# Nanobody substitutions against an archaeal acyltransferase

The target is an acyltransferase, or possibly one domain of it, from a Candidatus Woesearchaeota archaeon.

Target sequence: MNKPIARKHQNVIRVFKNKIICLIARYCISNSLRIFLYRFAGVKIGKNVFIGIETFLDDQFPHLIKIEDNVVISFRAILVVHDMKKVVRPIIIRKNSYIGCSSIILPGIIVGENSFVAAGSVVTKDVLSDTVVAGVPAKFLKKMDKSIR

Starting nanobody, numbered sequentially along the chain: QVQLVESGGGLVQAGDSLRLACAASGITSSIETIGWFRQAPGKEREYIARISIIGGKTYYADSVKGRYTISRDNAKNTAYLQMNSLKPEDTANYYCAANDIPVDSDSSRYYDYWGQGTQVTVSS

Backbone model:
Amino acid sequence: MNKPIARKHQNVIRVFKNKIICLIARYCISNSLRIFLYRFAGVKIGKNVFIGIETFLDDQFPHLIKIEDNVVISFRAILVVHDMKKVVRPIIIRKNSYIGCSSIILPGIIVGENSFVAAGSVVTKDVLSDTVVAGVPAKFLKKMDKSIR
Amino acid sequence: QVQLVESGGGLVQAGDSLRLACAASGITSSIETIGWFRQAPGKEREYIARISIIGGKTYYADSVKGRYTISRDNAKNTAYLQMNSLKPEDTANYYCAANDIPVDSDSSRYYDYWGQGTQVTVSS
């Protein structure tokens, strides 16, 4: 055991607390409680956001995730801001975007405004505003339909 | 919203020092990261430095490491960039940027709030 007592003890406590909070948020039934718990863990979440059950938000660096207003993240999505090579890069989901169920958003990705990530997609590059992307890896599929008139 | 205003730019001679300030206003309690970028005419915007508001951890681009120091005033919503041993190559428009997440990156794409810039000109 060679970890510095003060710094590693504080890091261990913070990480452990965040993992517990995120675990509860992931599996709770209430969306309002889920949003509150993710905010408490440090995730930046705007107004009128929905996050589906079993969605995994990175629990080691939750403060690097920003979810803007009116975003819908469906159930069992995965947003990770770190990888095994110690790359830690933020994820930003811009307003009015939809993240389909069981999709994966990799570190450093910006999902543009009013965009749609289809279910089951693996997003490896930024998603342009007003577009639909799909697949593994996710690729441009089409422009989003215009707003209701 | 957050508004950023840079100040402290000007004309100096090579070897001089200059201190830039970035004053934040609006909903400043949400700011987690403040960074500095610069852009010389005809060139792309270049990352210079950033500071995490919580913890005060600082990071620097290799081009300015050892010469520039980023800091903040805990009592004010102001970040500073102390620039020492200035060279003509440091001539640029300097921009303050911020975001409400702790940015651990030198990429300008992660910064949501930007100032108008302040010109720094270093003559020989």

All structures and effects of substitutions described here are computed, not measured.

## Design 1

In the starting nanobody, the first template, CDR3's Arg109 touches the target's Ile110, hydrogen-bonds to its Gly108 backbone and pairs with its Asp126. Binder Asp112 forms salt bridges with target Lys66 and Arg94. Hypothetically, would Arg109Pro + Asp112Ser tighten or loosen the nanobody's hold on the target?

The hold is predicted to loosen, and no reliable pose emerges. Both substitutions remove complementary charges, so either could be responsible.

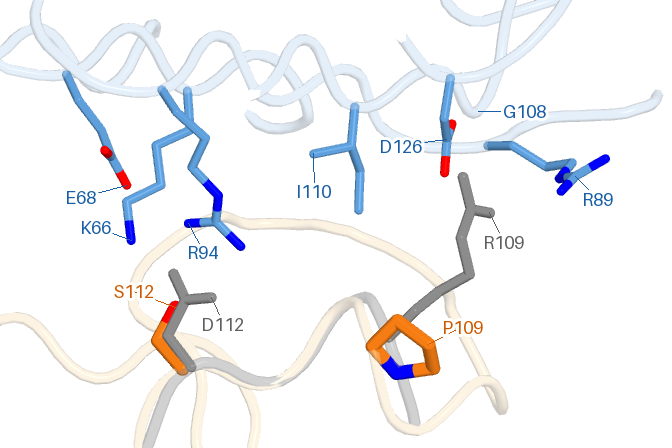
Arg109Pro + Asp112Ser overlaid on the template's pose, with old side chains gray, new ones orange and target residues, including Lys66, Arg94 and Asp126, blue. Dashes in these pictures mark polar contacts in a single prediction; the text goes by what most predictions agree on, which may be fewer bonds.

## Design 2

CDR3's Asp100 rests against the target's Lys66 in a salt bridge, while Arg109 pairs with target Asp126. How does Asp100Glu + Arg109Glu compare with the template?

It probably underperforms, and its placement is uncertain. Glu100 keeps its charge but is longer, whereas Glu109 reverses charge, making it the likelier culprit.

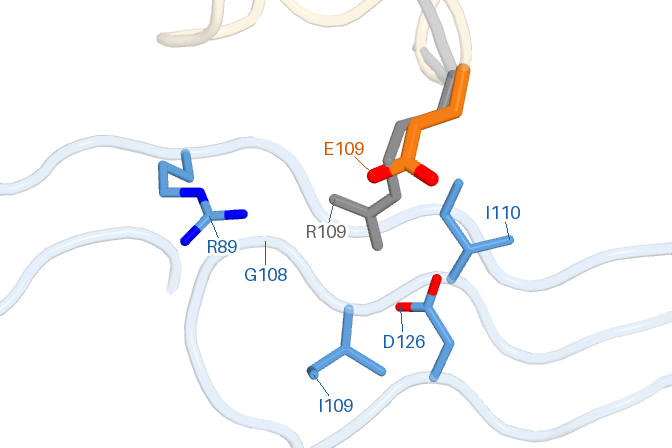
Arg109Glu overlaid on the template's pose near target Gly108, Ile110 and Asp126.

## Design 3

Glu32 in CDR1 forms a salt bridge with the target's Lys44. What is Glu32Met likely to do to binding?

It is expected to diminish binding, with no dependable complex predicted. Neutral methionine cannot replace the ion pair, which this template may need.

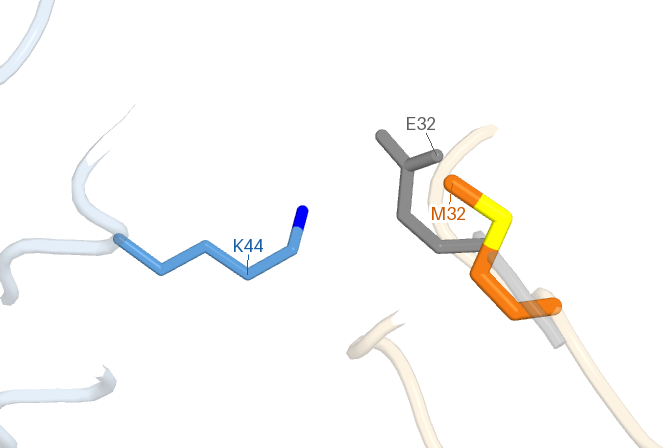
Glu32Met beside target Lys44.

## Design 4

In CDR3, Asn99 grazes target Lys66, Pro102 lies against His63 and Leu64, and Tyr110 contacts Pro90, Ile110 and the Gly108 backbone. How would Asn99Tyr + Pro102Tyr + Tyr110Trp change the interaction?

It is predicted to weaken, leaving the pose unresolved. The larger rings may crowd the interface, and tryptophan lacks tyrosine's hydrogen-bonding hydroxyl, but the effects cannot be separated.

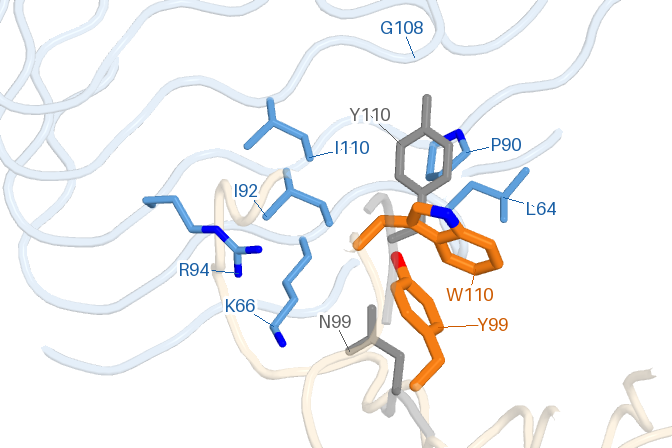
Asn99Tyr and Tyr110Trp overlaid on the template's pose near target Lys66, Pro90, Gly108 and Ile110.

## Design 5

Binder Arg109 meets the target's Gly108, Ile110 and Asp126. Would Arg109Glu alone help or hinder binding?

It is predicted to hinder binding, with no trustworthy pose. Repulsion from Asp126 plausibly replaces attraction. This substitution could explain design 2 without any contribution from Asp100Glu.

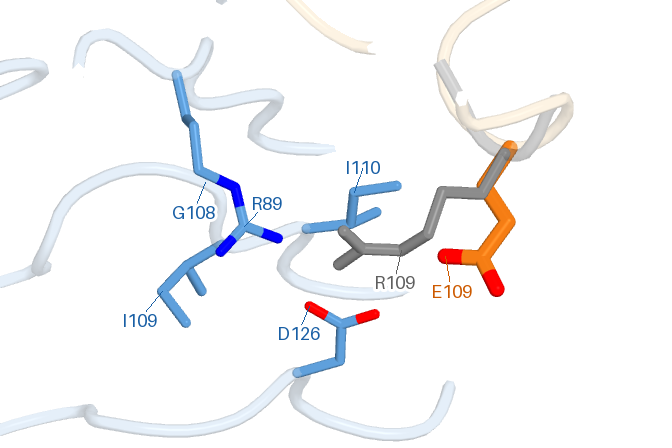
Arg109Glu overlaid on the template's pose beside target Ile110 and Asp126.

## Design 6

Binder Glu32 pairs with target Lys44, and Asp100 with Lys66. CDR3's Ile101 nestles among the target's Lys44, Lys66, Pro90 and Ile92. How does Glu32Gln + Asp100Glu + Ile101Leu measure up against the template?

It probably falls short, and no clear binding position emerges. The substitutions look conservative, yet they remove a charge, lengthen an acid and move a branch point. Any of these might spoil a close fit.

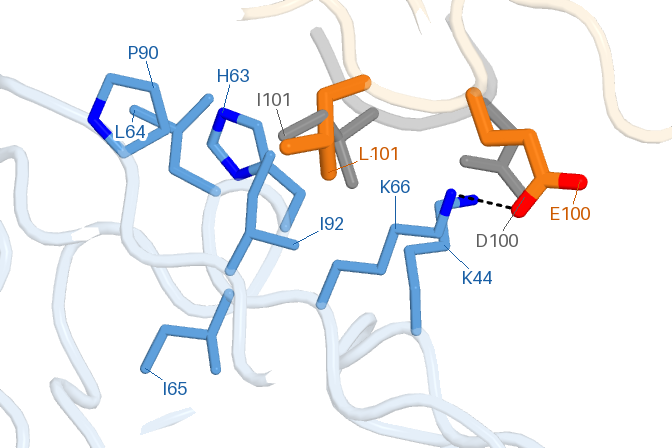
Asp100Glu and Ile101Leu near target Lys44, Lys66, Pro90 and Ile92.

## Design 7

CDR3's Asp104 just brushes target Val88, and Asp112 pairs with Lys66 and Arg94, close to the like-charged Glu68. What is the likely effect of Asp104Val + Asp112Lys?

Predicted binding declines, and the pose becomes unreliable. Lysine might suit Glu68, but repulsion from Lys66 and Arg94 probably outweighs that. Valine's share is unknown.

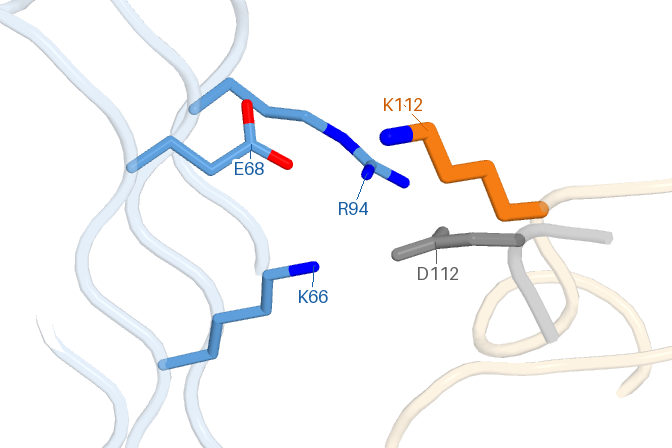
Asp112Lys near target Lys66, Glu68 and Arg94.

## Design 8

Lys57 in CDR2 has no consistent contact with the target. How would Lys57Asp change the interaction?

The interaction is predicted to strengthen, and this design becomes the template. Asp57 lies against target Lys8 in a salt bridge and hydrogen-bonds to His9, while binder Ser52 and Tyr59 gain contact with target Ile5. The charge reversal probably lets CDR2 settle against this basic helix.

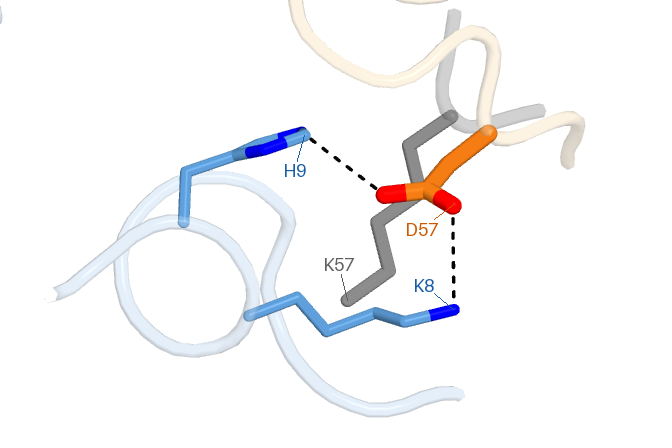
Lys57Asp beside target Lys8 and His9.

## Design 9

Binder Asp104 now touches target Pro4 and Ile5, hydrogen-bonding to the latter's backbone, and Asp112 still pairs with Lys66 and Arg94. Would Asp104Asn + Asp112Tyr yield a stronger or a weaker binder?

A much weaker one is predicted, without a credible pose. Both acids are lost, but suspicion falls on position 112, where tyrosine adds bulk and cannot form the salt bridges.

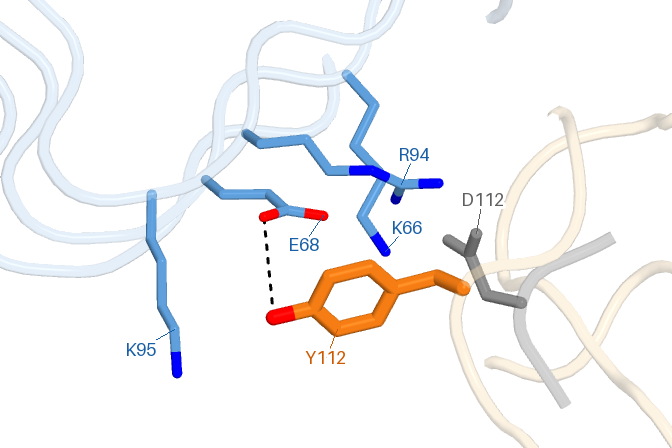
Asp112Tyr near target Lys66, Glu68 and Arg94.

## Design 10

In CDR2, Arg50 skims target Ile5, and Asp57 engages Lys8 and His9. How does Arg50Val + Asp57Trp fare against the template?

It probably does worse. Val50 makes no lasting contact, and Trp57 rests on Ile5 and His9 without aspartate's polar bonds. Binder Val103 gains target Pro90, but Ser52 loses Ile5, Asp104 loses Pro4, and Asn99 loses a hydrogen bond to Lys66. The new packing apparently fails to compensate.

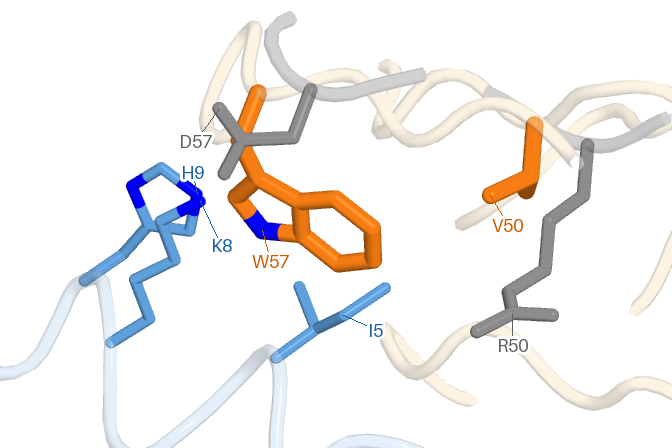
Arg50Val + Asp57Trp near target Ile5, Lys8 and His9.

## Design 11

In CDR3, Pro102 contacts target Ile5, His63 and Leu64, Asp104 contacts Pro4 and Ile5, and Asp106 has no steady partner. What is Pro102Ile + Asp104Tyr + Asp106Ser likely to do to binding?

It is expected to enhance binding, and all three substitutions enter the template. Ile102 stays against His63 and Leu64 and adds a backbone-to-backbone hydrogen bond with His63, plausibly using the amide hydrogen that proline lacks. Tyr104 lies on the nonpolar Leu64 and Val88, while Ser106 remains unengaged. The credit cannot be divided.

Elsewhere, binder Ile54 gains target Arg14 and His63, and Asp100 gains Lys44. Ser52 and Tyr59 lose contacts near the target's N terminus, and Glu32's salt bridge disappears, so it seems dispensable in this arrangement.

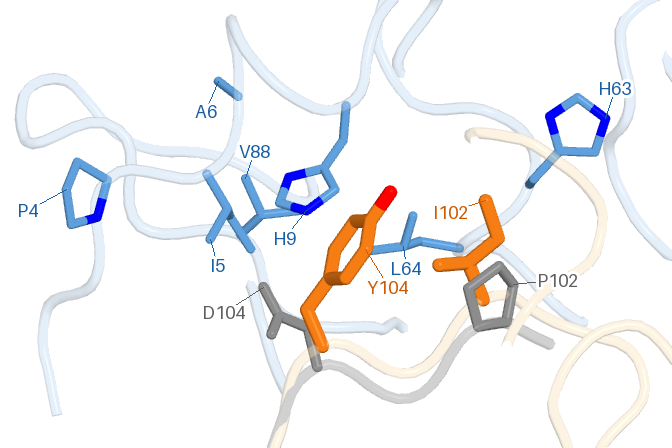
Pro102Ile and Asp104Tyr near target Ile5, His63, Leu64 and Val88.

## Design 12

CDR1's Ser30 barely reaches target Lys44. Binder Ile101 sits among Lys44, His63, Leu64, Lys66, Pro90 and Ile92, and Tyr104 covers Leu64 and Val88. How would Ser30Gly + Ile101Val + Tyr104Phe affect the interaction?

The interaction is expected to weaken greatly, with no settled pose. Each side chain shrinks, and valine may underfill the closely surrounded site at 101, though that is not tested alone.

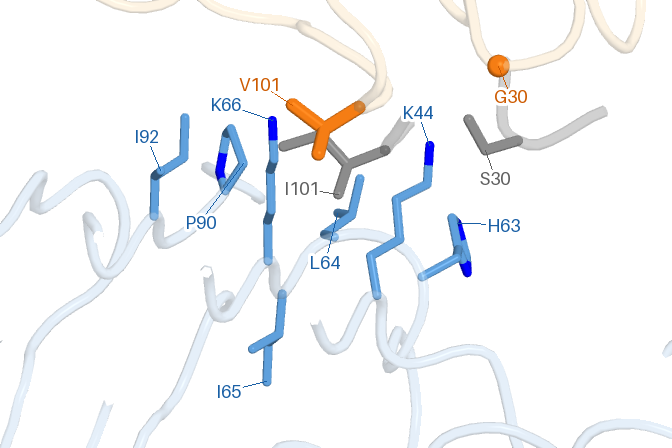
Ser30Gly and Ile101Val near target Lys44, Leu64, Lys66 and Ile92.

## Design 13

Binder Ile102 contacts target His63 and Leu64, and Arg109 contacts Gly108, Ile110 and Asp126. Hypothetically, would affinity rise or fall with Ile102Val + Arg109Lys?

It is predicted to rise, so both substitutions carry forward. Val102 keeps the packing and backbone bond. Lys109 keeps Ile110 and the Asp126 salt bridge but drops the bond to Gly108, and binder Ile54 loses target Arg14. These contacts do not explain the gain, but they suggest that positive charge at 109 matters more than arginine itself.

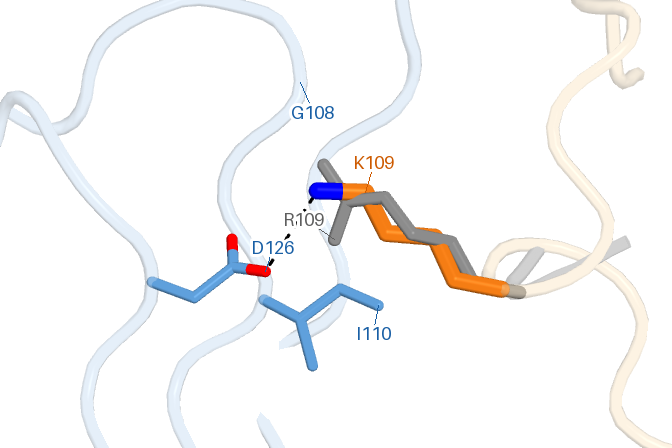
Arg109Lys beside target Gly108, Ile110 and Asp126.

## Design 14

CDR2's Gly55 has no stable contact, binder Asn99 hydrogen-bonds to target Lys66, and Val102 meets His63 and Leu64. How does Gly55Asp + Asn99Gln + Val102Ile compare with the template?

It probably performs far worse, and its placement is unclear. Ile102 was accommodated earlier, which points toward the other substitutions. Aspartate may restrict a turn that needs glycine, or glutamine may be too long for the Lys66 bond.

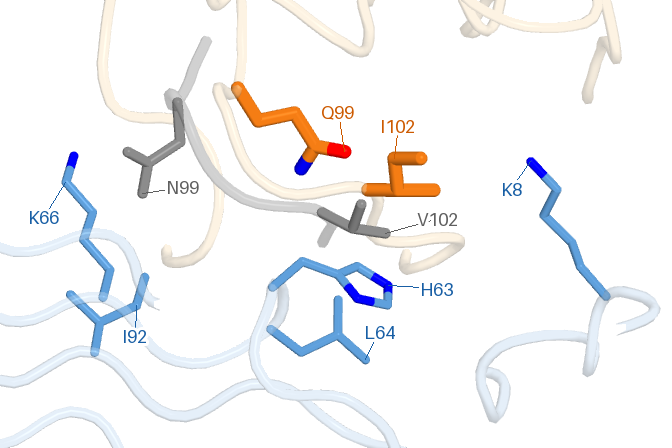
Asn99Gln and Val102Ile near target His63, Leu64 and Lys66.

## Design 15

Binder Asn99 hydrogen-bonds to the target's Lys66. What is Asn99Phe alone likely to do?

It is expected to diminish binding sharply, and no convincing pose remains. The ring cannot accept that hydrogen bond and may crowd its neighbors, suggesting that this position needs a small polar side chain.

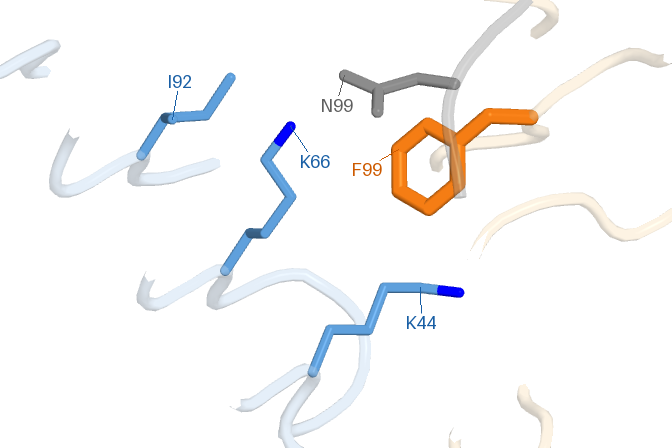
Asn99Phe near target Lys44, Lys66 and Ile92.

## Design 16

Binder Ser30 now lacks a steady contact, Ile54 touches target His63, and Tyr104 lies on Leu64 and Val88. How would Ser30His + Ile54Phe + Tyr104Trp change the interaction?

It is predicted to strengthen, making this design the template. His30 stays unengaged, while Phe54 reaches Arg14 as well as His63. Trp104 keeps Leu64 and Val88 and adds Ile5, His9 and Phe61. The larger aromatic faces probably cover these surfaces more fully.

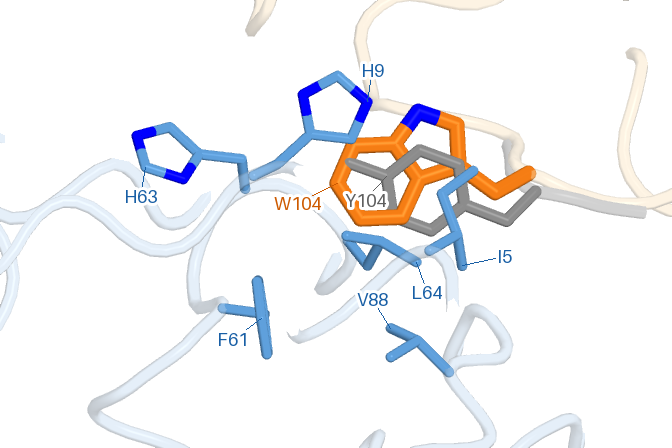
Tyr104Trp among target Ile5, His9, Phe61, Leu64 and Val88.

## Design 17

His30 in CDR1 makes no persistent target contact. Would the reversion His30Ser improve or impair binding?

Neither, according to the prediction, and the template keeps His30. Ser30 only grazes target Lys44. The gain in design 16 therefore probably comes from Phe54, Trp104 or both.

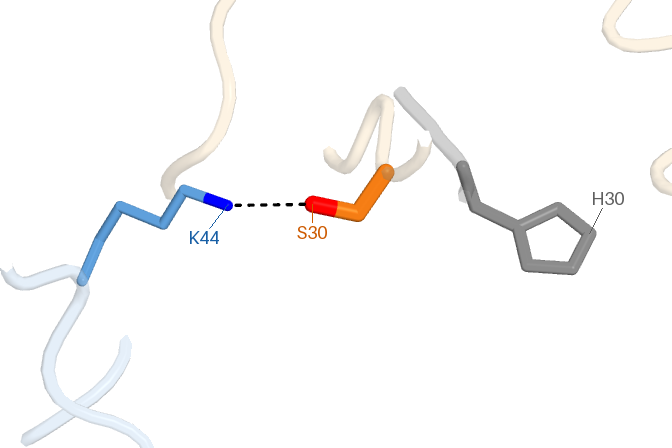
His30Ser near target Lys44.

## Design 18

Binder His30 is unengaged, Phe54 rests on target Arg14 and His63, and Asn99 bonds to Lys66. How does His30Ser + Phe54Arg + Asn99Gln stand against the template?

It probably falls far below it, with no reliable pose. Since His30Ser alone makes little difference, the likely causes are Arg54 repelling Arg14, Gln99 fitting poorly, or both.

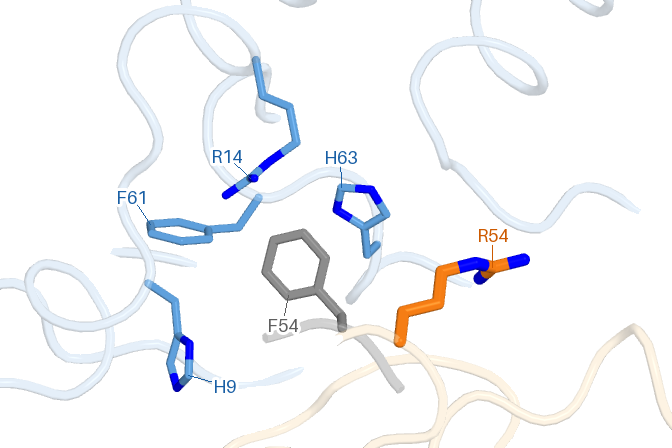
Phe54Arg overlaid on the template's pose near target Arg14 and His63.

## What the target wants from a binder

Design 16 is the best overall, with a confidently modelled interface and far better predicted binding than the start. It carries Ser30His + Ile54Phe + Lys57Asp + Pro102Val + Asp104Trp + Asp106Ser + Arg109Lys.

Final sequence: QVQLVESGGGLVQAGDSLRLACAASGITSHIETIGWFRQAPGKEREYIARISIFGGDTYYADSVKGRYTISRDNAKNTAYLQMNSLKPEDTANYYCAANDIVVWSSSSKYYDYWGQGTQVTVSS

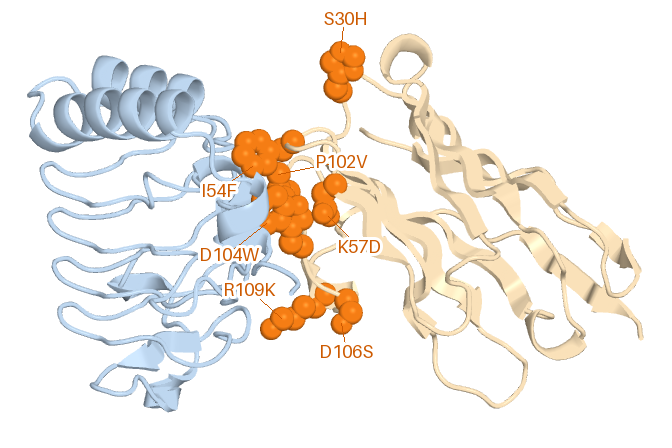
The final complex, with the target pale blue, the binder pale orange and side chains that differ from the start as orange spheres.

The predictions favor an interface carried by CDR3, with complementary charges. Binder Asp100 and Asp112 pair with target Lys66, Asp112 also with Arg94, and Lys109 with Asp126, while the small, polar Asn99 hydrogen-bonds to Lys66. In CDR2, they favor aspartate at 57, facing the helix bearing Lys8 and His9, although only its His9 contacts appear in the final model.

For packing, they favor Ile101 against target Lys44, Leu64, Lys66 and Ile92, and valine or isoleucine at 102, with its backbone bonded to His63. Aromatic side chains suit the broader surfaces: binder Trp104 on the patch around Phe61, Leu64 and Val88, Phe54 against Arg14 and His63, and Tyr110 against Pro90, Gly108 and Ile110. Position 30 accepts serine or histidine.

The clearest things to avoid, according to the predictions, are an acid at 109 and a bulky ring at 99. Removing the acid at 57 or 112, reshaping Ile101 and placing a positive charge at 54 also look unfavorable, though that evidence comes from combined substitutions.